Engineer: A phenylalanine on one target helix sits among several side chains of our starting nanobody. The target is a polymerase nucleotidyl transferase domain-containing protein from Bacillota, possibly just one domain of it.

Target: MSKQIFTIENITALVKPLAQKYHVKEVYLFGSYVRGEADENSDLDFLVFGGEGFKITHIFAFGEELREILQKCVDVFEINEINQDSEFYKTIMREKVLVV

Starting binder: DVQLVESGGGLVQPGGSLRLSCAASGFTGRTYAMGWFRQAPGKEREFIGAIDVSDGSTYYADSEQGRFTISRDNSKNTLYLQMNSLRPEDTAVYYCAKRVGGISGGSDVGYKDYWGQGTLVTVSS

Predicted complex (target, then binder):
Amino acid sequence: MSKQIFTIENITALVKPLAQKYHVKEVYLFGSYVRGEADENSDLDFLVFGGEGFKITHIFAFGEELREILQKCVDVFEINEINQDSEFYKTIMREKVLVV
Amino acid sequence: DVQLVESGGGLVQPGGSLRLSCAASGFTGRTYAMGWFRQAPGKEREFIGAIDVSDGSTYYADSEQGRFTISRDNSKNTLYLQMNSLRPEDTAVYYCAKRVGGISGGSDVGYKDYWGQGTLVTVSS
């Protein structure tokens, strides 16, 4: 796994072609990278919103290709089923940054 | 207790076939998709393919060349991977994954991916 600490610009450039491939309409970054707390071992946390043509089966492939390109542990969450009453939802909504 | 248990792995000669199974038990949330991955010794984990639980449609990695087929038995909550024309390069631990809506036991996450422990496939040249 890479020990690189990516910039948001780097992440955007790498993620954009994959989002197009899998019909992901919006990709947001959240967690330590957007809080400026990332270190060389930090995971990348993504929130995605699927567009027309998106299939839930694509999420497995999308996540794995992200891990391969970024050489980091990657968590991918899909927006439609997140519990809107949760602290997790509130935290993501406060801190998320659009990257695609 | 939620569990995903892969089985059907073993030693097989090149050109042979194996059918892997993944039995799911104890899940209470909605299942959206199930998938197969593998990890060869010293390699990164690799996506093989997935099936949409609602309509049975499948999606395979671009590197897949039609030798593997994913299917599911809805009545038994079991996912299958049929592997044909096996090659030494297919030697790996094969993992099943399940994407479930995040309603399990106080979890606030919208989705959670569950992974099995893996089953070893060895293709001996």
């Amino acid at each position: 796994m890479s020990k690189q600490i990516f910039t948001i610009e780097n992440i955007t450039a790498l993620v954009k072609p994959l989002a197009q491939k899998y019909h992901v309409k919006e990709v947001y970054l959240f967690g330590s990278y957007v809080r400026g707390e990332a270190d060389e071992n930090s995971d990348l946390d993504f929130l995605v919103f699927g567009g027309e043509g998106f299939k839930i089966t694509h999420i497995f492939a999308f996540g794995e290709e992200l891990r391969e390109i970024l050489q980091k542990c990657v968590d991918v969450f899909e927006i439609n089923e997140i519990n809107q009453d949760s602290e997790f939802y509130k935290t993501i909504m406060r801190e998320k940054v659009l990257v695609v | 207790d939620v569990q995903l248990v892969e089985s059907g792995g073993g030693l097989v000669q090149p050109g042979g076939s194996l059918r892997l199974s993944c039995a799911a038990s104890g899940f209470t949330g909605r299942t959206y998709a199930m998938g197969w991955f593998r990890q060869a010794p010293g390699k990164e984990r690799e996506f093989i393919g997935a099936i949409d639980v609602s309509d049975g449609s499948t999606y395979y990695a671009d590197s897949e060349q039609g030798r593997f087929t994913i299917s599911r038995d809805n009545s038994k909550n079991t996912l299958y991977l049929q592997m044909n024309s096996l090659r030494p390069e297919d030697t790996a631990v094969y993992y099943c994954a399940k994407r479930v809506g995040g309603i399990s036991g106080g979890s606030d996450v919208g989705y959670k991916d569950y992974w099995g422990q893996g089953t070893l496939v060895t293709v001996s040249s």

How do they meet?

Analyst: That residue is Phe60, numbering each chain sequentially rather than by an antibody scheme. The binder surrounds it with Ala33, Phe37, Phe47, Ala50, Ala97 and Arg99. Elsewhere, CDR3 reaches target Glu81 and Phe88, while framework Glu44 and Asp62 form salt bridges with target Arg67 and Lys21. All structures and outcomes here are computed predictions, untested by experiment.

Engineer: Binder Ile51, in CDR2, grazes target Thr57. If the starting design acquires Ile51Val, which way would binding move?

Analyst: Probably nowhere; the prediction stays about flat. Valine grazes Thr57 too, suggesting the missing methyl group matters little. The starting design remains our best so far, the incumbent.

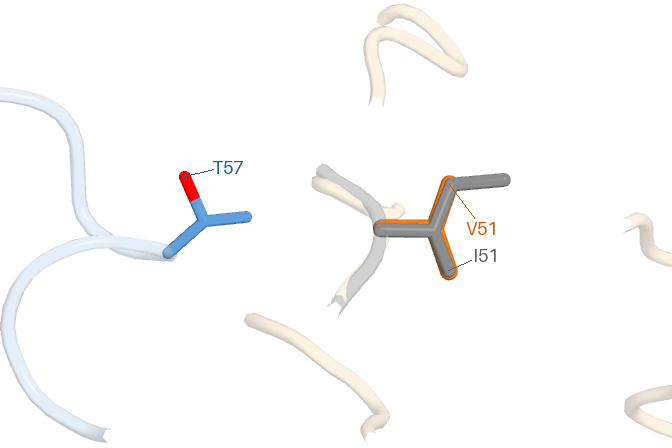
Ile51Val beside target Thr57, with the old side chain gray, the new one orange and the target blue. In every panel, a dashed line is a polar contact in that particular model; the text goes by what most predictions agree on, which may be fewer bonds.

Engineer: Asp52, also in CDR2, rests against target Ile56. Does Asp52Val tighten or loosen the modelled complex?

Analyst: It loosens it greatly, and no reliable pose emerges. Valine looks a natural partner for isoleucine, but aspartate's polarity may help organise the loop.

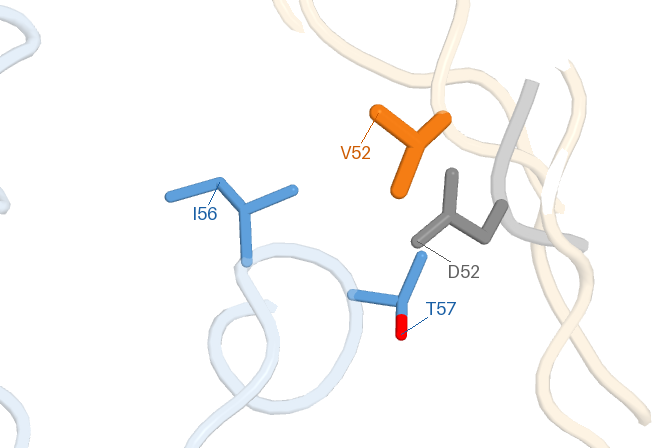
Asp52Val with target Ile56 and Thr57.

Engineer: The binder's Ser57, in CDR2, just brushes the target's Thr57. Does Ser57Arg improve predicted binding?

Analyst: No, it makes it worse. The mutant cannot be placed with confidence, so there are no contacts to explain why.

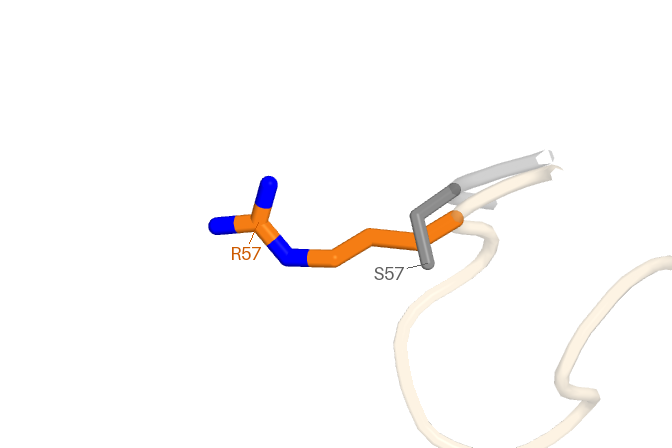
Ser57Arg, with no target residue near enough to draw.

Engineer: Ala33 in CDR1 touches target Phe60, while Gly102 in CDR3 has no steady partner. How does Ala33Val/Gly102Tyr alter recognition?

Analyst: Predicted recognition improves, and this becomes the incumbent. Val33 meets target Ile56 and Thr57 as well as Phe60, and Tyr102 lies against target Asn83. Both plausibly fill unused space, though this mutant cannot divide the credit.

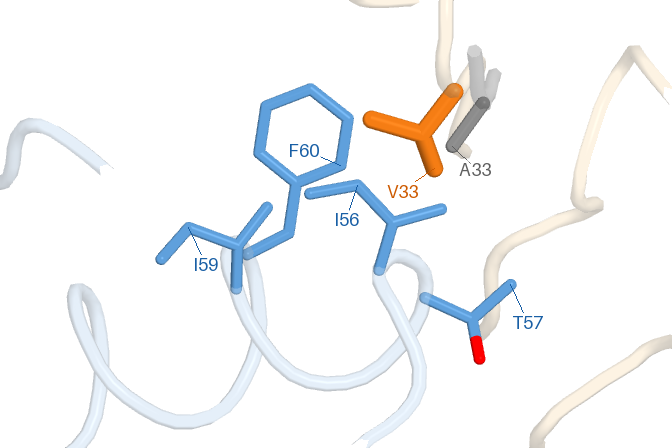
Ala33Val among target Ile56, Thr57, Ile59 and Phe60.

Engineer: With that tyrosine against target Asn83, does Tyr102Ser improve binding, or is it a liability?

Analyst: It's a predicted liability. Serine hydrogen-bonds to the backbone of target Glu81, but binder Glu44 loses its salt bridge to target Arg67. The ring's packing seems worth more than the new hydrogen bonds.

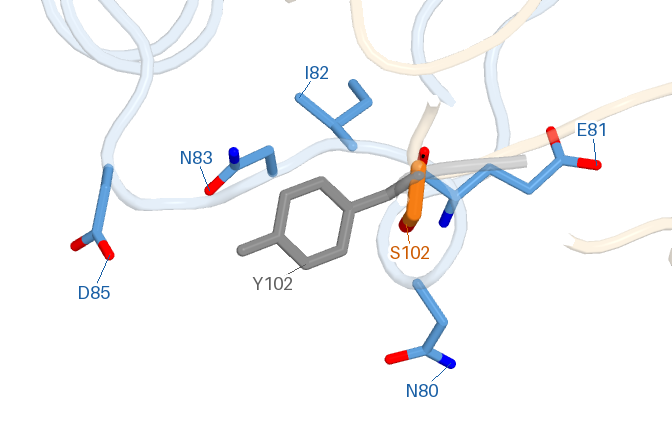
Tyr102Ser near target Glu81, Ile82 and Asn83.

Engineer: Tyr32 in CDR1 leans on target Glu81. If Tyr32Leu were built, would it beat the incumbent?

Analyst: Probably not; they're predicted to be about even. Leucine keeps that contact, so a ring appears unnecessary, although binder Phe47 loses touch with target Glu64. Tyr32 stays.

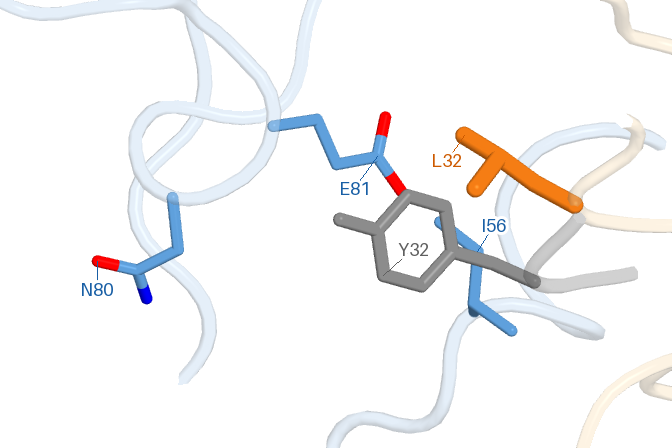
Tyr32Leu with target Ile56, Asn80 and Glu81.

Engineer: Gly35 in CDR1 only skims target Phe60. Suppose the incumbent acquires Gly35Val: where would binding go?

Analyst: Downward, the model predicts. Valine does press on Phe60, but the pose shifts, and binder Arg99 loses its packing and salt bridge with target Glu81. Glycine probably leaves room that the phenyl ring needs.

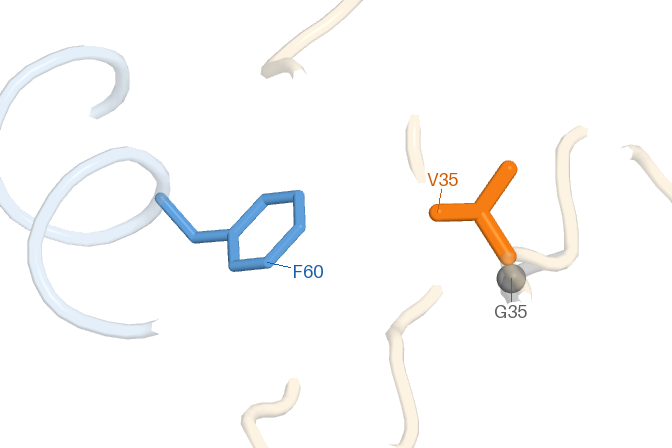
Gly35Val beside target Phe60, with the old binder laid onto the new pose.

Engineer: Binder Val33 contacts target Ile56, Thr57 and Phe60. In the model, is the complex tighter or looser with Val33Met?

Analyst: Much looser, with no dependable pose. The longer side chain may overfill a space that accommodates valine.

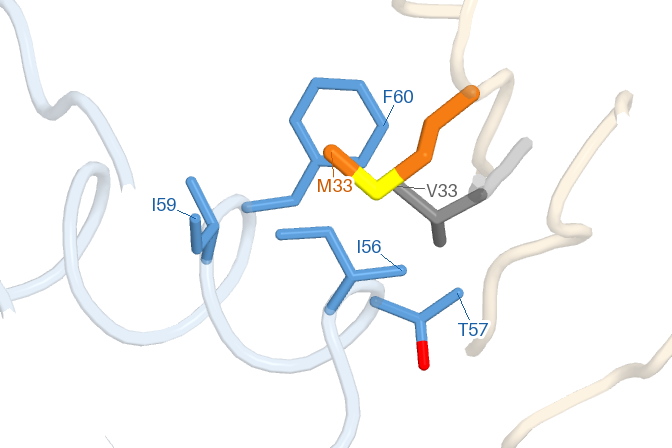
Val33Met among target Ile56, Thr57, Ile59 and Phe60.

Engineer: In CDR3, Gly101 makes no consistent contact and Tyr102 meets target Asn83. Does Gly101Ile/Tyr102Trp improve binding?

Analyst: No, predicted binding worsens. Ile101 reaches target Glu81 and binder Asp113 reaches target Phe60, but Trp102 finds no steady partner, and binder Arg99 stops packing against Glu81. The added bulk may rearrange the loop, with either mutation responsible.

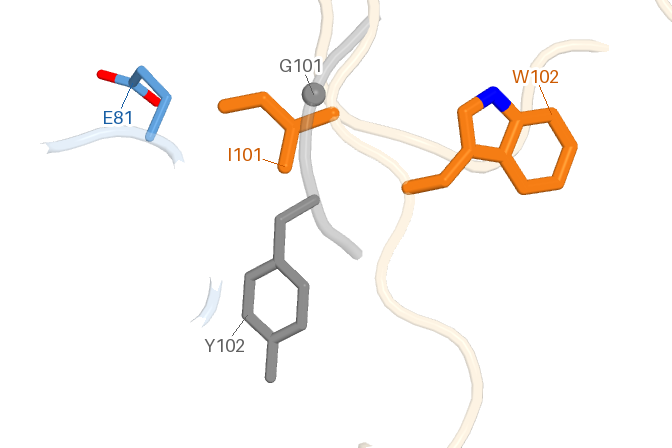
Gly101Ile/Tyr102Trp near target Glu81, with the old binder laid onto the new pose.

Engineer: Binder Asp52 sits against target Ile56, and binder Ser57 grazes target Thr57. What does Asp52Ser/Ser57Leu do to recognition?

Analyst: Modelled recognition worsens sharply, leaving no trustworthy pose. Losing aspartate is a plausible cause, but both positions have already proved sensitive alone.

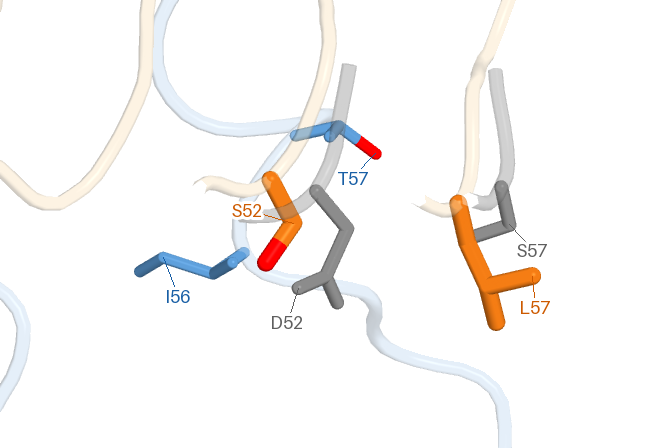
Asp52Ser/Ser57Leu with target Ile56 and Thr57.

Engineer: Tyr59 in CDR2 lies across target Tyr22, His58 and Ala61. Is Tyr59Asn a help or a liability?

Analyst: A liability, by prediction. Asparagine only brushes target Thr57 and His58, and binder Arg99 loses its packing with target Glu81. A small amide probably cannot span the patch that the ring covers.

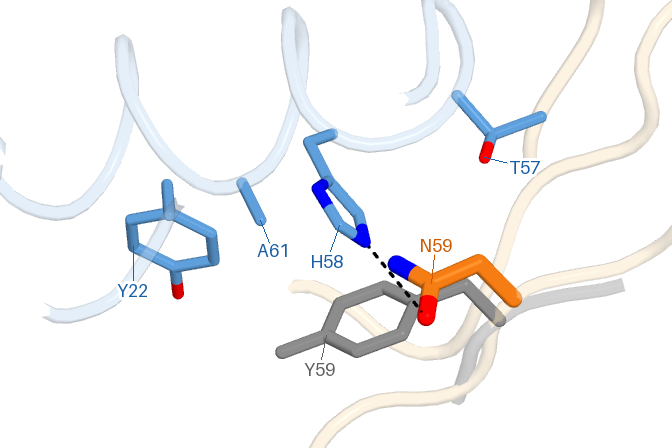
Tyr59Asn with target Tyr22, Thr57, His58 and Ala61.

Engineer: Tyr111 in CDR3 touches target Val76, Phe77 and Glu81, and hydrogen-bonds to the Val76 backbone. Would a Tyr111Pro mutant outbind the incumbent?

Analyst: Most likely, yes, according to the model, and it becomes the incumbent. Proline keeps Phe77 and Glu81 while giving up Val76, so the contacts don't explain the gain. Its constrained backbone may hold CDR3 in a suitable shape.

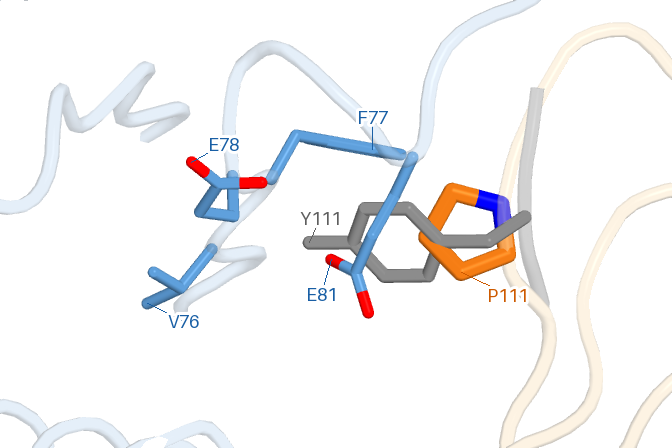
Tyr111Pro beside target Val76, Phe77, Glu78 and Glu81.

Engineer: Binder Asp52 still rests on target Ile56. If this incumbent takes on Asp52Val, which direction would binding move?

Analyst: Downward is the prediction, though less steeply than before. This time valine has a pose, against target Ile56 and Thr57. The extra contact apparently fails to replace what aspartate offers.

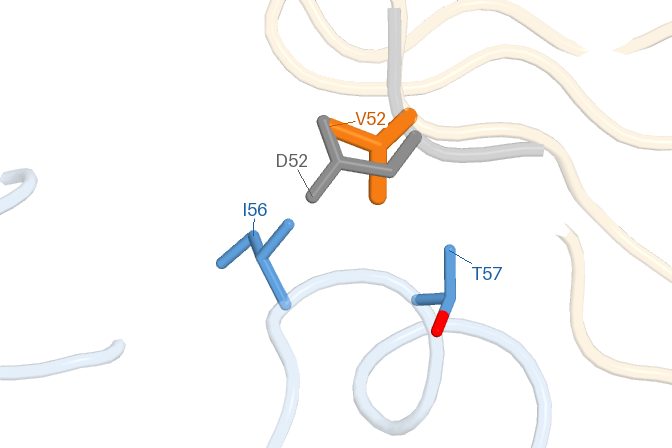
Asp52Val beside target Ile56 and Thr57.

Engineer: Along with that Asp52 contact, binder Tyr102 now covers target Ile82 and Asn83. Does Asp52Met/Tyr102Val tighten or loosen the computed complex?

Analyst: It loosens it substantially. Met52 touches target Ile56 and Thr57, but Val102 has no stable contact, and binder Val109 loses its backbone hydrogen bond to Asn83. Binder Asp62 parts from the like-charged target Glu65, evidently too little compensation. Either mutation could contribute to the loss.

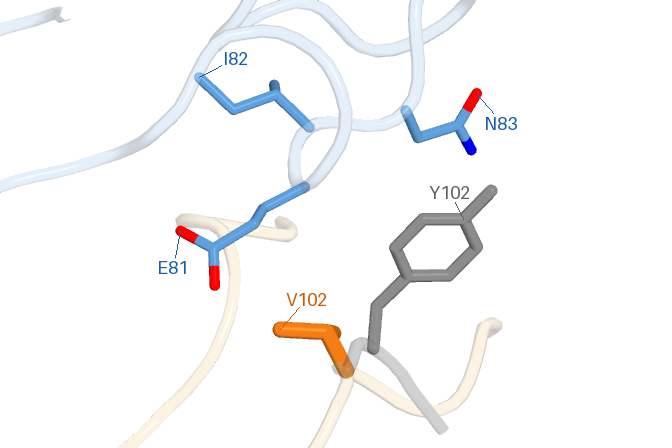
Tyr102Val near target Glu81, Ile82 and Asn83.

Engineer: In this incumbent, binder Tyr32 lightly touches target Ile56. Does Tyr32Phe improve binding?

Analyst: No, it's predicted to be roughly neutral, so tyrosine stays. Phenylalanine settles against target Glu81, as leucine does, suggesting a tolerant position where the hydroxyl adds little.

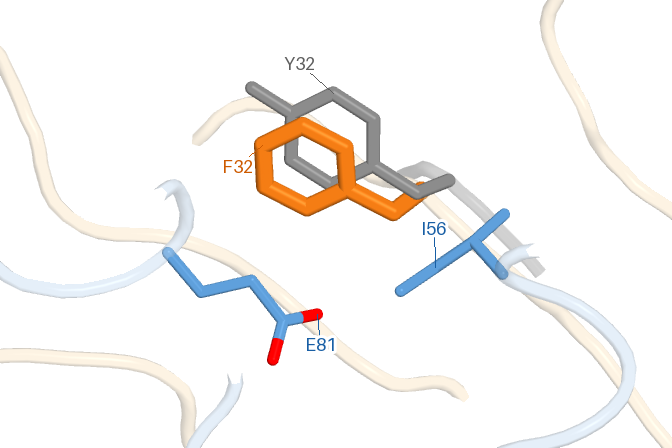
Tyr32Phe with target Ile56 and Glu81.

Engineer: Ala50 in CDR2 sits against target Thr57. How does Ala50Pro change recognition?

Analyst: Recognition worsens in the model. Proline keeps Thr57, but binder Asp62 loses its salt bridge with target Lys21, along with its closeness to target Glu65. Lacking a backbone amide hydrogen, proline may distort the strand leading into CDR2.

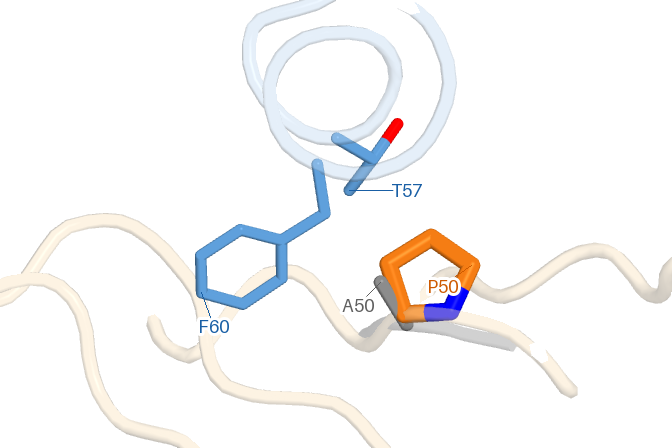
Ala50Pro with target Thr57 and Phe60.

Engineer: Val109 in CDR3 touches target Ser86 and Phe88 and shares a backbone hydrogen bond with target Asn83. Does Val109His help binding or hinder it?

Analyst: It helps predicted binding and joins the incumbent. Histidine keeps the hydrogen bond and Phe88 but drops Ser86, and binder Asp62 is no longer near target Glu65. Ring-to-ring packing or reduced repulsion might contribute, though the contacts don't settle it.

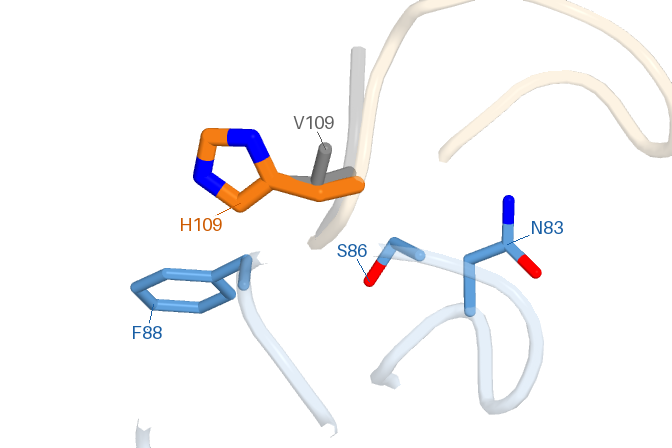
Val109His beside target Asn83, Ser86 and Phe88.

Engineer: In CDR3, Pro111 meets target Phe77 and Glu81, while Asp113 skims target Phe60. Once built, would Pro111Lys/Asp113Tyr beat the incumbent?

Analyst: Probably not; it's expected to fall short. Tyr113 lies against Phe60, Lys111 has no steady partner, and the pose moves. Binder Val33, Ala50 and Ile103 gain target Ile56, Phe60 and Phe77, respectively, but binder Tyr32 loses Glu81, Ala97 loses Phe60, and His109 loses its bond to target Asn83. Removing proline, crowding Phe60, or both may unseat the loop.

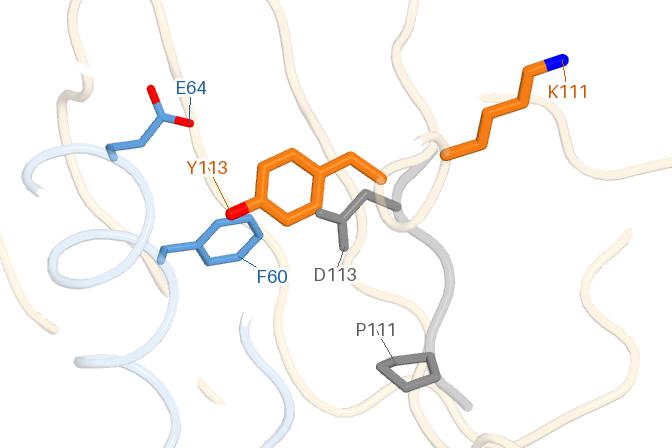
Pro111Lys/Asp113Tyr with target Phe60 and Glu64, the old binder laid onto the new pose.

Engineer: Binder Val33 currently touches target Thr57 and Phe60. Were the incumbent to acquire Val33Trp, which way would binding go?

Analyst: Far downward, in the prediction. Tryptophan contacts target Ile56 and Phe60, but binder Ala97 and Arg99 both lose Phe60, and Arg99 also loses target Ile59. Binder Tyr59 and Asp108 gain hydrogen bonds to target Tyr22 and Asn83, while binder Asp62 again approaches target Glu65. As with methionine, the side chain is probably too large.

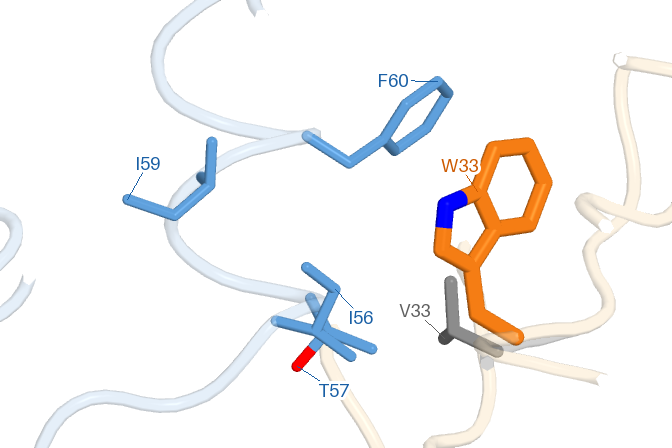
Val33Trp among target Ile56, Thr57, Ile59 and Phe60.

Engineer: Which design comes out best overall?

Analyst: The one carrying Ala33Val/Gly102Tyr/Val109His/Tyr111Pro. It is predicted to bind far better than the start, with moderate confidence in its modelled interface.

Its sequence: DVQLVESGGGLVQPGGSLRLSCAASGFTGRTYVMGWFRQAPGKEREFIGAIDVSDGSTYYADSEQGRFTISRDNSKNTLYLQMNSLRPEDTAVYYCAKRVGYISGGSDHGPKDYWGQGTLVTVSS

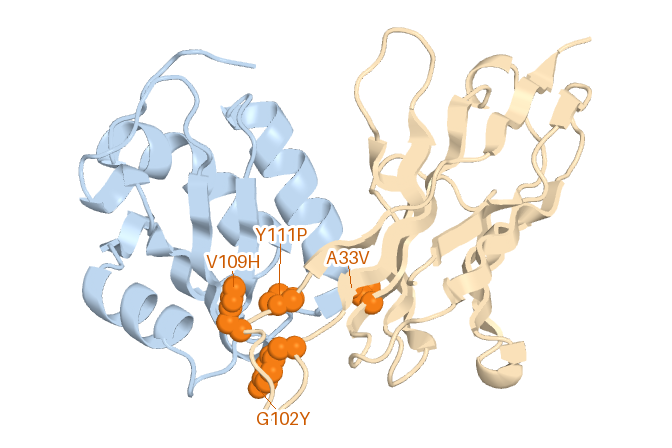
The whole final complex, with the target pale blue, the binder pale orange and side chains that differ from the start as orange spheres.

Engineer: So what does this target want from a binder?

Analyst: The predictions favor a close but uncrowded pocket around target Phe60, formed by binder Val33, Phe37, Phe47, Ala97 and Arg99. That means a compact hydrophobic side chain at binder position 33, with glycine leaving room at 35.

Along the target stretch from Val76 to Phe88, they favor a CDR3 with tyrosine at 102, proline at 111 and histidine at 109, whose backbone bonds to target Asn83. Binder Arg99 links the two patches and pairs with target Glu81.

They also favor keeping the binder's aromatic Tyr59, acidic Asp52, and small Ala50 and Ser57. The framework salt bridges to target Lys21, Glu64 and Arg67 are present in the best design, though no mutation probes them directly. Binder position 32 tolerates leucine or phenylalanine, and 51 tolerates valine.

What they disfavor in the binder is bulk at 33 or 35, a hydrophobic replacement at 52, proline at 50, arginine at 57, and shrinking the tyrosines at 59 or 102. Here, a new contact often fails to pay when it displaces existing ones.